A tyrosine near the far end of the target, close to the end of a helix, stands out at this site: it offers both a broad aromatic face and a polar hydroxyl, and four residues of the starting binder meet it. The target is a DUF4911 domain-containing protein from bacterial candidate phyla, and the binder is an 84-residue helical minibinder. All structures and outcomes here are computed estimates of interface quality; no experiment supports them, and whether any design binds is unknown.

The target chain reads: MKNPVEPPEDTVALFVEMNEKDVHFLEMIIIAYDGVAHLRRDWFERDGRRFFKILVSPDLVDELRRILDNTKKYIQIGEIRTSL

The starting binder reads: MLSLKERLKALADKMERLLDALESGEPEDEEEAEFFEGFVASDSAENFKEYMKDLLKEAGDEEDEEDVEILEKIKRVFERYRNR

A model of the two together, with the target as the first chain:
């Protein structure tokens, strides 16, 4: 069984509006934080805006949000949503 | 549970290994190598170095020799790529 992969039962998805060119930057930051989350490289488009999916444990959502807020100082990050 | 400083050290080491693999021309993981090349080729080098500096300042005591070593390794990775 290879595709599709279902998320773990306690996994939360955040959808982060950001530029495709900055995905590599964010992935390096996630690695620096002990792999706090899993960034999917495929994207979702809504109303001409592009969102990237990040999978994270419910226990780590607040930490991930803090990391994303800090990262906004260095790359352009727009809306962060829990659903599309 | 690794400290943030220990994670940043591991990140610097990983960046060096990824650059070595890229320079060899035969990386074992082509997807990872493409991701890393996109990162080091981007305009993000100064922003990334500044972010790492800020994280090390948050993680530890002021002016630790280990902090300097971590930052210098990251700097050398970008310099090696630029001088390729």
């Amino acid at each position: 069984m290879k595709n599709p992969v279902e998320p773990p039962e306690d996994t939360v998805a955040l959808f982060v509006e950001m530029n495709e060119k900055d995905v590599h930057f964010l992935e390096m930051i996630i690695i620096a934080y002990d792999g706090v989350a899993h960034l999917r490289r495929d994207w979702f488009e809504r109303d001409g805006r592009r969102f990237f999916k990040i999978l994270v444990s419910p226990d780590l959502v607040d930490e991930l949000r803090r990391i994303l807020d800090n990262t906004k100082k260095y790359i352009q990050i727009g809306e962060i949503r829990t659903s599309l | 549970m690794l400290s943030l400083k220990e994670r940043l050290k591991a990140l610097a080491d990983k960046m060096e290994r990824l650059l070595d693999a890229l320079e060899s021309g035969e990386p074992e993981d082509e997807e990872e190598a493409e991701f890393f090349e996109g990162f080091v080729a981007s305009d993000s080098a100064e922003n990334f170095k500044e972010y790492m500096k800020d994280l090390l300042k948050e993680a530890g005591d002021e002016e630790d020799e280990e902090d300097v070593e971590i930052l210098e390794k990251i700097k050398r990775v970008f310099e090696r790529y630029r001088n390729r």

The tyrosine is target Tyr74. Around it lie Phe25, Ile29, Asn70 and Thr71, then Met28, Ile31, Ala32 and Tyr33 along the target's helices, with charged residues such as Lys21, Asp22 and Arg41 at the rim. The binder covers this surface with three helices. Each variant below changes the incumbent, the best design so far, which at first is the starting binder.

The first variant puts isoleucine in place of Asp54, a helix 3 residue that hydrogen-bonds to target Tyr74. Relative to the incumbent, predicted binding deteriorates, and the starting binder stays. The model gives no trustworthy placement for Ile54, so its contacts can't be read. Isoleucine can't make the side-chain hydrogen bond, which probably contributes.

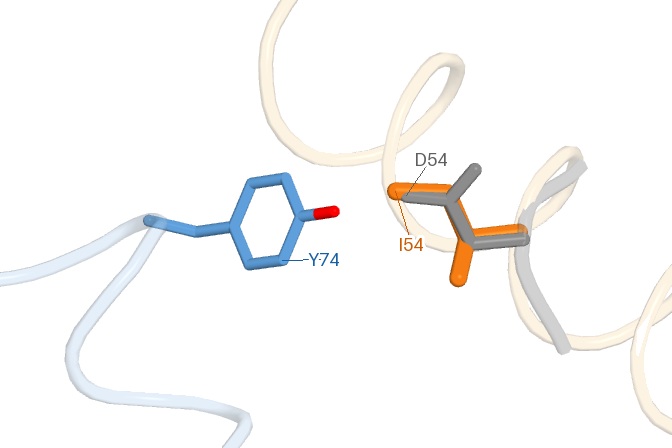
Isoleucine (orange) in place of binder Asp54 (gray), with target Tyr74 in blue. In every panel, a dashed line is a polar contact in that particular model; the text goes by what most predictions agree on, which may be fewer bonds.

Next is methionine in place of Tyr51, also on helix 3. The tyrosine lies against target Phe25, Ile29, Asn70, Thr71 and Tyr74 and hydrogen-bonds to Thr71. This variant should bind the target about as well as the incumbent, which is kept. Met51 loses the hydrogen bond and Asn70 but still covers the other four; a long, apolar side chain seems a fair substitute here.

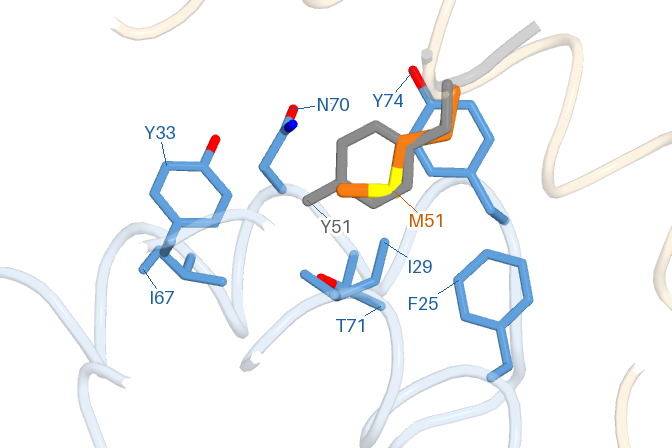
Methionine in place of binder Tyr51, with target Phe25, Ile29, Tyr33, Ile67, Asn70, Thr71 and Tyr74.

Valine in place of Leu55 comes next. This leucine, further along helix 3, rests on target Tyr33. Modelled binding deteriorates badly versus the incumbent, which stays. No reliable pose shows where Val55 goes. Valine is smaller, so it may fill the space beside the tyrosine ring less well.

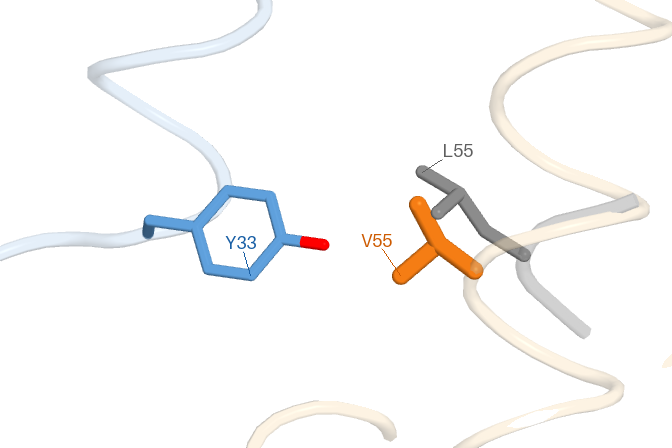
Valine in place of binder Leu55, with target Tyr33.

A double replacement follows: tryptophan in place of Phe39 on helix 2 and histidine in place of Phe48 on helix 3. Phe39 touches target His24, Phe25 and Met28; Phe48 touches Phe25, Met28 and Ile29. The pair likely makes a far looser binder than the incumbent, which remains. Neither new side chain is placed with confidence. Tryptophan is bulkier and histidine more polar than phenylalanine, but the two effects can't be separated.

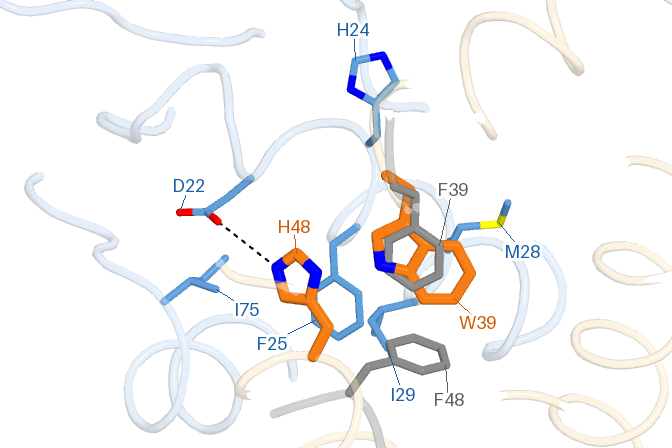
Tryptophan in place of binder Phe39 and histidine in place of Phe48, with target Asp22, His24, Phe25, Met28, Ile29 and Ile75.

Phenylalanine in place of Met52 changes a helix 3 position that only grazes target Ile29. Relative to the incumbent, predicted binding deteriorates sharply, and the incumbent stays. Phe52 has no dependable placement. A rigid ring may not fit where a flexible methionine does, though no contacts are available to confirm it.

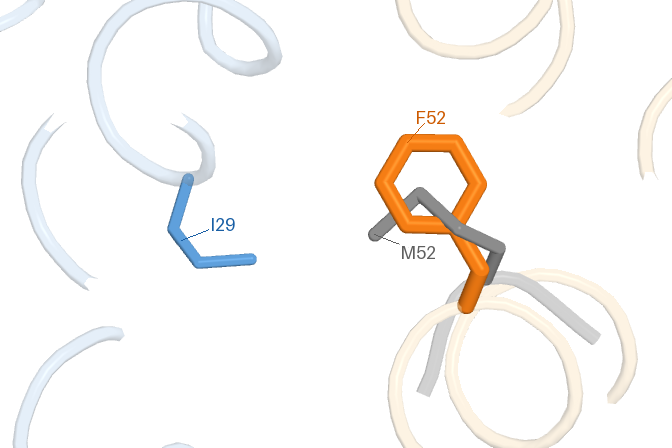
Phenylalanine in place of binder Met52, with target Ile29.

Lysine in place of Ser44 changes the loop before helix 3, where the serine touches target Phe25. This variant should bind the target more tightly than the incumbent, and it becomes the new one. Lys44 keeps Phe25 but sits near target Lys21, a like charge that ought to be unfavorable. Its longer chain may cover more of the phenylalanine; the contacts don't fully account for the gain.

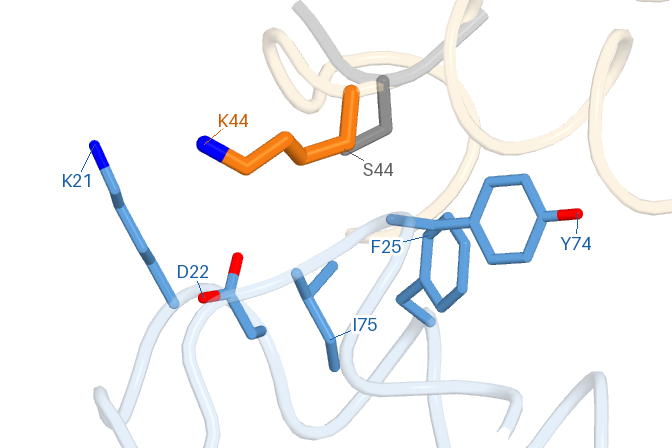
Lysine in place of binder Ser44, with target Lys21, Asp22, Phe25, Tyr74 and Ile75.

With Lys44 carried forward, tyrosine goes in place of Glu31, a helix 2 residue with no steady contact to the target. Modelled binding deteriorates versus the incumbent, which is kept. Tyr31 makes only slight contact with target Arg41. The swap removes a negative charge near that arginine, which may matter, but the contacts don't settle it.

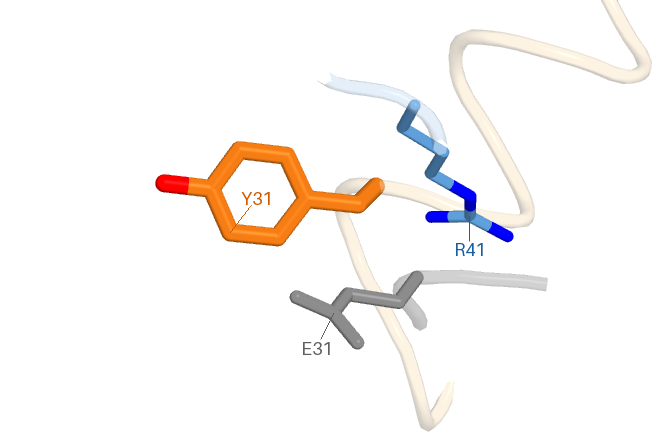
Tyrosine in place of binder Glu31, with target Arg41.

Two replacements come together next: asparagine in place of Phe35 on helix 2, and phenylalanine in place of Asn47 on helix 3. Phe35 lies on target His24, Glu27 and Arg41; Asn47 hydrogen-bonds to the backbone of target Tyr74. The double variant likely makes a looser binder than the incumbent, which stays. Asn35 gains hydrogen bonds to His24, Glu27 and Arg41, while Phe47 only rests against Tyr74. Phenylalanine can't replace the lost side-chain hydrogen bond, but the contacts can't assign blame between the two edits.

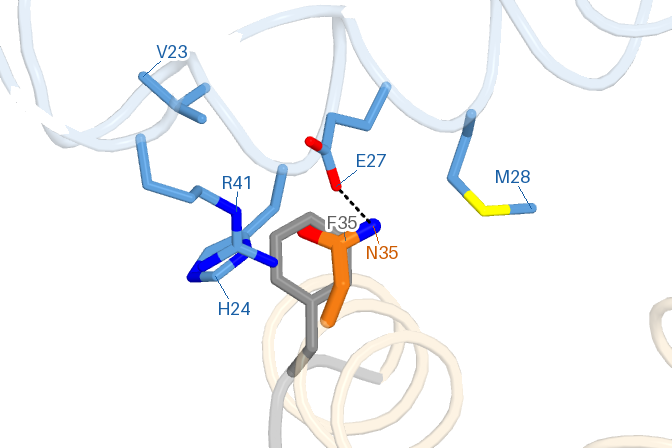
Asparagine in place of binder Phe35, with target Val23, His24, Glu27, Met28 and Arg41.

Leucine in place of Phe39 returns to the helix 2 residue that touches target His24, Phe25 and Met28. Relative to the incumbent, predicted binding improves greatly, and this variant takes over. Leu39 gives up His24 and keeps Phe25 and Met28. Elsewhere, binder Lys14 and Glu32 now reach target Ile31, and Glu34 forms a salt bridge with Arg41. The smaller side chain may let the helices settle closer.

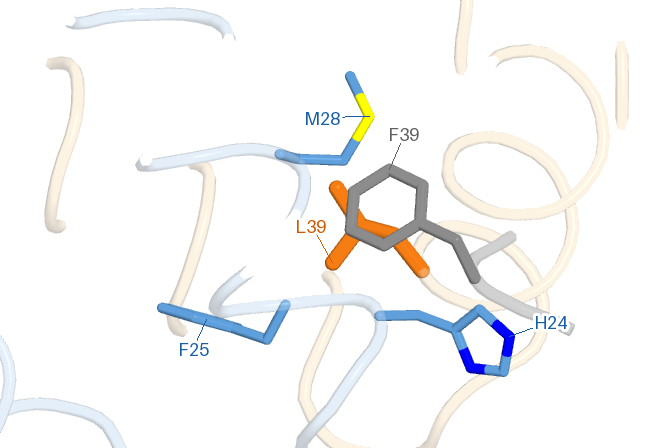
Leucine in place of binder Phe39, with target His24, Phe25 and Met28.

On this Leu39 background, phenylalanine goes in place of Tyr51. The tyrosine covers target Phe25, Ile29, Asn70, Thr71 and Tyr74, and hydrogen-bonds to the side chain of Thr71 and to the backbone of Ile67 and Thr71. This variant should bind the target less tightly than the incumbent, which stays. Phe51 keeps every packing contact but no hydrogen bond, and contacts on helices 1 and 2 shift as well. Losing the hydroxyl is a likely cost here, although methionine, which also lacks it, holds level in the earlier background.

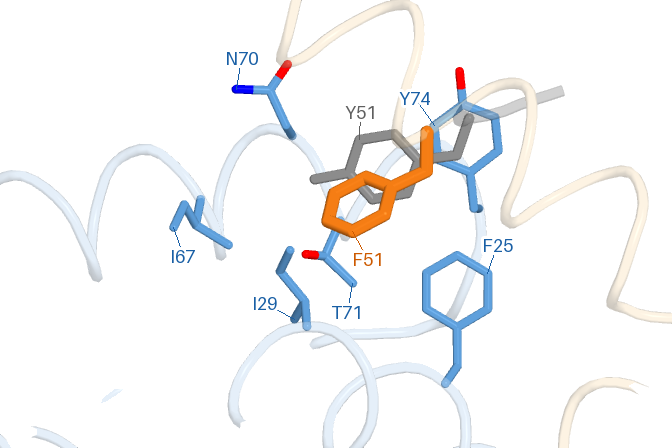
Phenylalanine in place of binder Tyr51, with target Phe25, Ile29, Ile67, Asn70, Thr71 and Tyr74.

Valine in place of Phe36 alters a helix 2 residue that only brushes target Met28. Modelled binding deteriorates severely versus the incumbent, which is retained. Val36 actually touches Met28 more firmly, so the direct contact doesn't explain the result. Loss of aromatic bulk may matter within the binder itself.

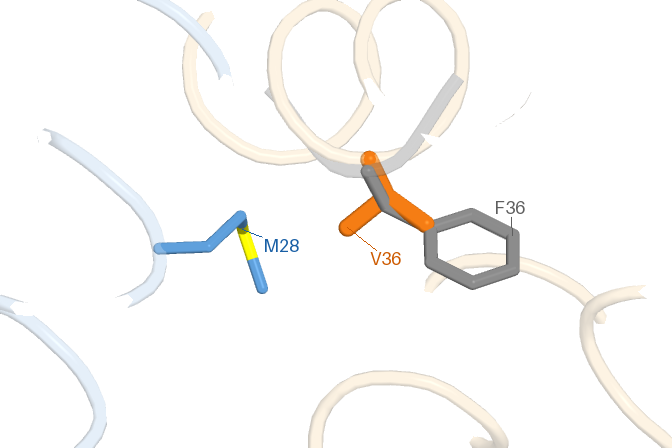
Valine in place of binder Phe36, with target Met28.

Glycine in place of Lys44 strips the loop side chain. In the incumbent, that lysine forms a salt bridge with target Asp22 and lies against Phe25 and Ile75. The replacement likely makes a far looser binder, and the incumbent stays. No firm pose exists for Gly44, but with no side chain it can offer neither the charge nor the apolar reach.

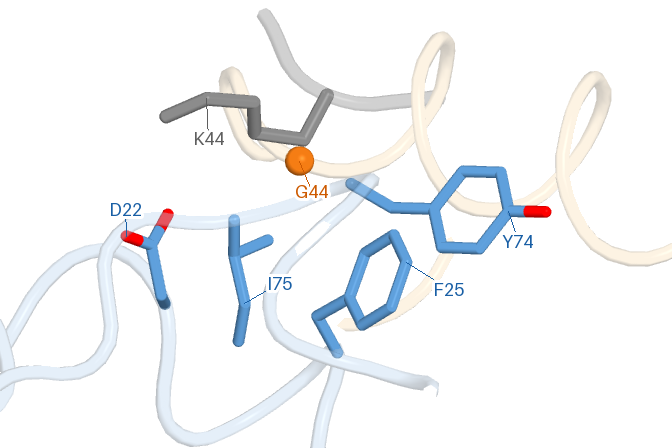
Glycine in place of binder Lys44, laid onto the earlier design's pose, with target Asp22, Phe25, Tyr74 and Ile75.

Another pair puts arginine in place of Leu11 on helix 1 and leucine in place of Glu32 on helix 2. Leu11 touches target Ala32, and Glu32 touches Ile31. Relative to the incumbent, predicted binding deteriorates heavily, so nothing changes. Neither side chain has a dependable position. A large, charged arginine suits an apolar patch poorly, though the pair leaves the share of each edit open.

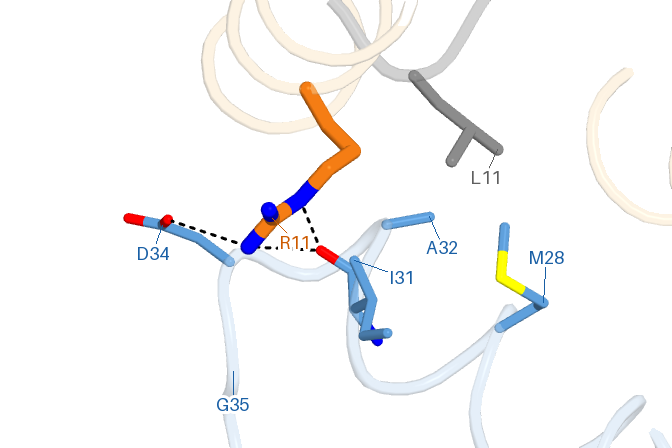
Arginine in place of binder Leu11, with target Met28, Ile31, Ala32, Asp34 and Gly35.

Methionine in place of Arg7 removes a charge from helix 1. The arginine lies on target Tyr33, hydrogen-bonds to its backbone and forms a salt bridge with Glu63. This variant should bind the target much less tightly than the incumbent, which stays. Met7 finds no steady partner, the whole pose shifts, and Lys14 lets go of Ile31. Methionine can't replace the salt bridge, a plausible cause.

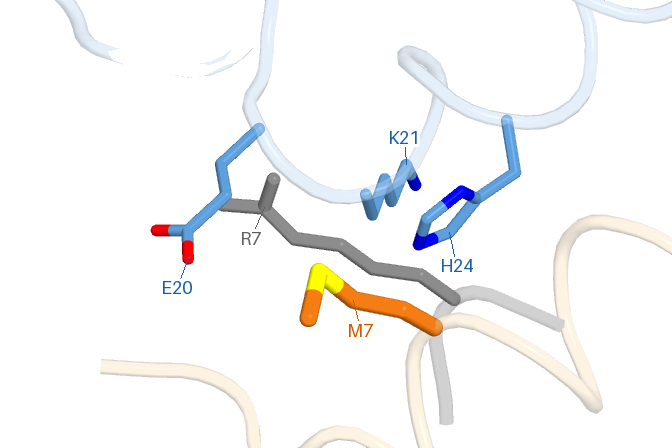
Methionine in place of binder Arg7, with the old binder laid onto the new pose and target Glu20, Lys21 and His24.

Serine in place of Glu32 revisits the helix 2 residue that touches target Ile31. Modelled binding holds about steady versus the incumbent, which is kept. Ser32 makes only faint contact with Met28 and Ile31. The glutamate's charge has no partner on the target, so losing it may cost little.

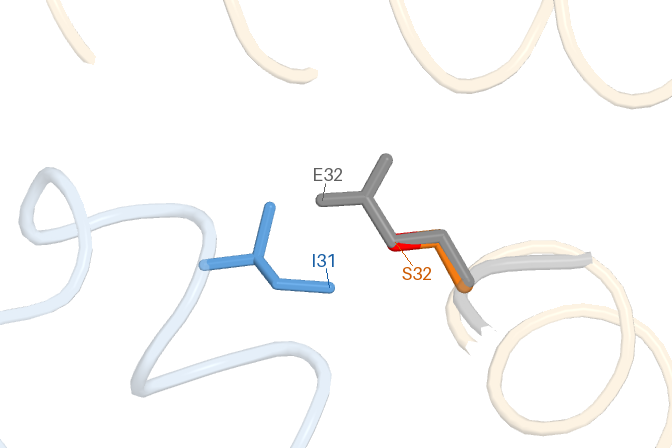
Serine in place of binder Glu32, with target Ile31.

Methionine in place of Phe35 arrives together with phenylalanine in place of Leu39, both on helix 2. Phe35 covers target His24, Glu27 and Met28; Leu39 covers Phe25 and Met28. The pair likely makes a much looser binder than the incumbent, which stays. Met35 touches His24, Met28 and Arg41, and Phe39 regains His24. Yet Glu32 loses Ile31 and Glu34 loses its salt bridge with Arg41. This fits the earlier gain from leucine at 39, without isolating it.

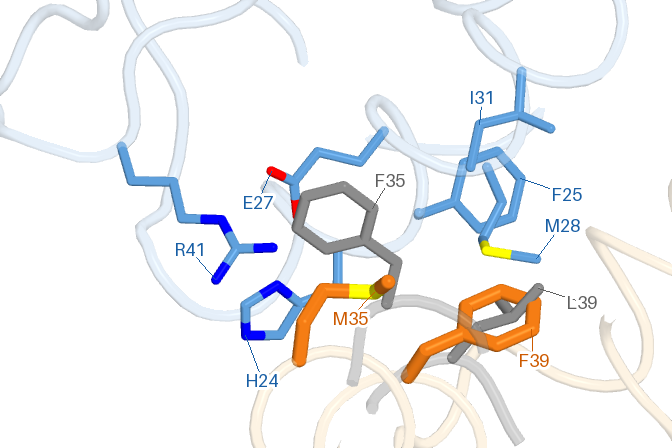
Methionine in place of binder Phe35 and phenylalanine in place of Leu39, with target His24, Phe25, Glu27, Met28, Ile31 and Arg41.

Asparagine in place of Leu39 is paired with arginine in place of Tyr51. The leucine touches target Phe25 and Met28; the tyrosine covers the Phe25, Ile29, Asn70, Thr71 and Tyr74 surface with its hydrogen bonds. Relative to the incumbent, predicted binding deteriorates drastically, and the incumbent holds. Neither newcomer is placed with confidence. Both put polar groups where apolar surface is covered, a likely but undivided cause.

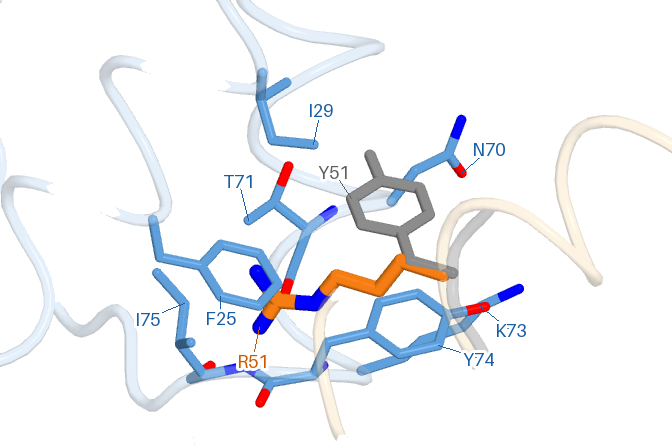
Arginine in place of binder Tyr51, laid onto the earlier design's pose, with target Phe25, Ile29, Asn70, Thr71, Lys73, Tyr74 and Ile75.

Proline in place of Asp29, in the loop before helix 2, comes with alanine in place of Phe35. Asp29 has no steady target contact; Phe35 touches target His24, Glu27 and Met28. This double variant should bind the target more tightly than the incumbent, and it replaces it. Pro29 still touches nothing steadily, and Ala35 keeps Glu27 and Met28 while leaving His24. Nearby, Glu31 makes a backbone hydrogen bond to Arg41, Glu34 packs against that arginine, and Phe36 sits on Met28. Less bulk at 35 may allow this, but proline's share is unknown.

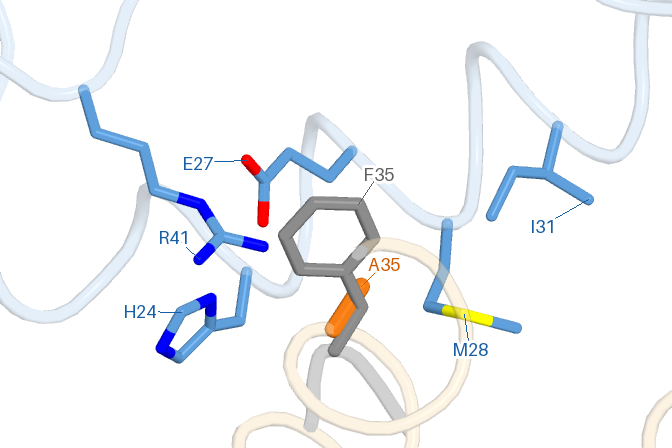
Alanine in place of binder Phe35, with target His24, Glu27, Met28, Ile31 and Arg41.

Against this new incumbent, asparagine goes in place of Ala10 on helix 1 and methionine in place of Phe48 on helix 3. Ala10 has no steady contact; Phe48 covers target Phe25, Met28 and Ile29. Modelled binding deteriorates versus the incumbent, which stays. Asn10 remains without a partner, Met48 loses Met28, and Asn47 no longer packs against Tyr74. Losing the aromatic ring may weaken this patch, though the paired edit leaves that uncertain.

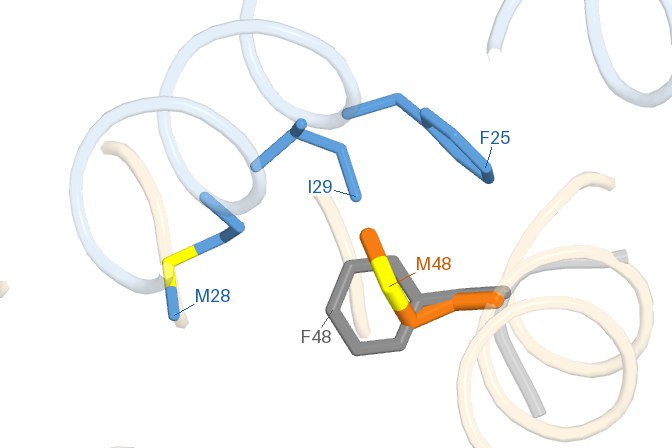
Methionine in place of binder Phe48, with target Phe25, Met28 and Ile29.

The overall best is therefore the variant carrying Pro29, Ala35, Leu39 and Lys44, predicted to bind far better than the starting binder.

Its sequence reads: MLSLKERLKALADKMERLLDALESGEPEPEEEAEAFEGLVASDKAENFKEYMKDLLKEAGDEEDEEDVEILEKIKRVFERYRNR

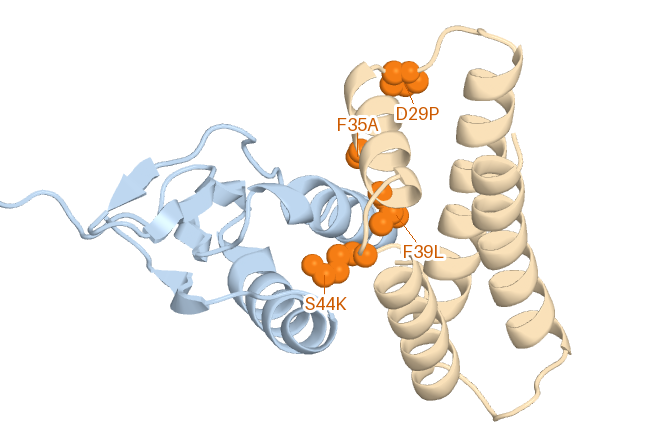
The whole final complex, target pale blue and binder pale orange, with the side chains that differ from the start as orange spheres.

What the predictions favor is an apolar center with well-matched polar contacts around it. Against target Phe25 and Met28, binder position 39 wants a medium-sized apolar side chain: leucine beats phenylalanine when tested alone, and tryptophan and asparagine fare badly in pairs. Position 48 seems to want phenylalanine, though both alternatives come with a second edit. Position 35 appears to tolerate alanine, with the same caution. At 36 and 55, the original phenylalanine and leucine are better left alone, as is Met52.

Around target Tyr74, Asp54 should keep its hydrogen bond, and Asn47 probably should too. Tyr51 serves well by combining an aromatic ring with a hydroxyl; methionine matches it early on, but phenylalanine falls short later. At the rim, Arg7 suits target Glu63 and Tyr33, and Lys44 suits Asp22 and Phe25 despite nearby Lys21. Position 32 is more forgiving, since serine holds level. The main things to avoid are excess bulk at 39, the loss of charge at 7 or of the side chain at 44, and, more tentatively, polar or charged groups facing the apolar center.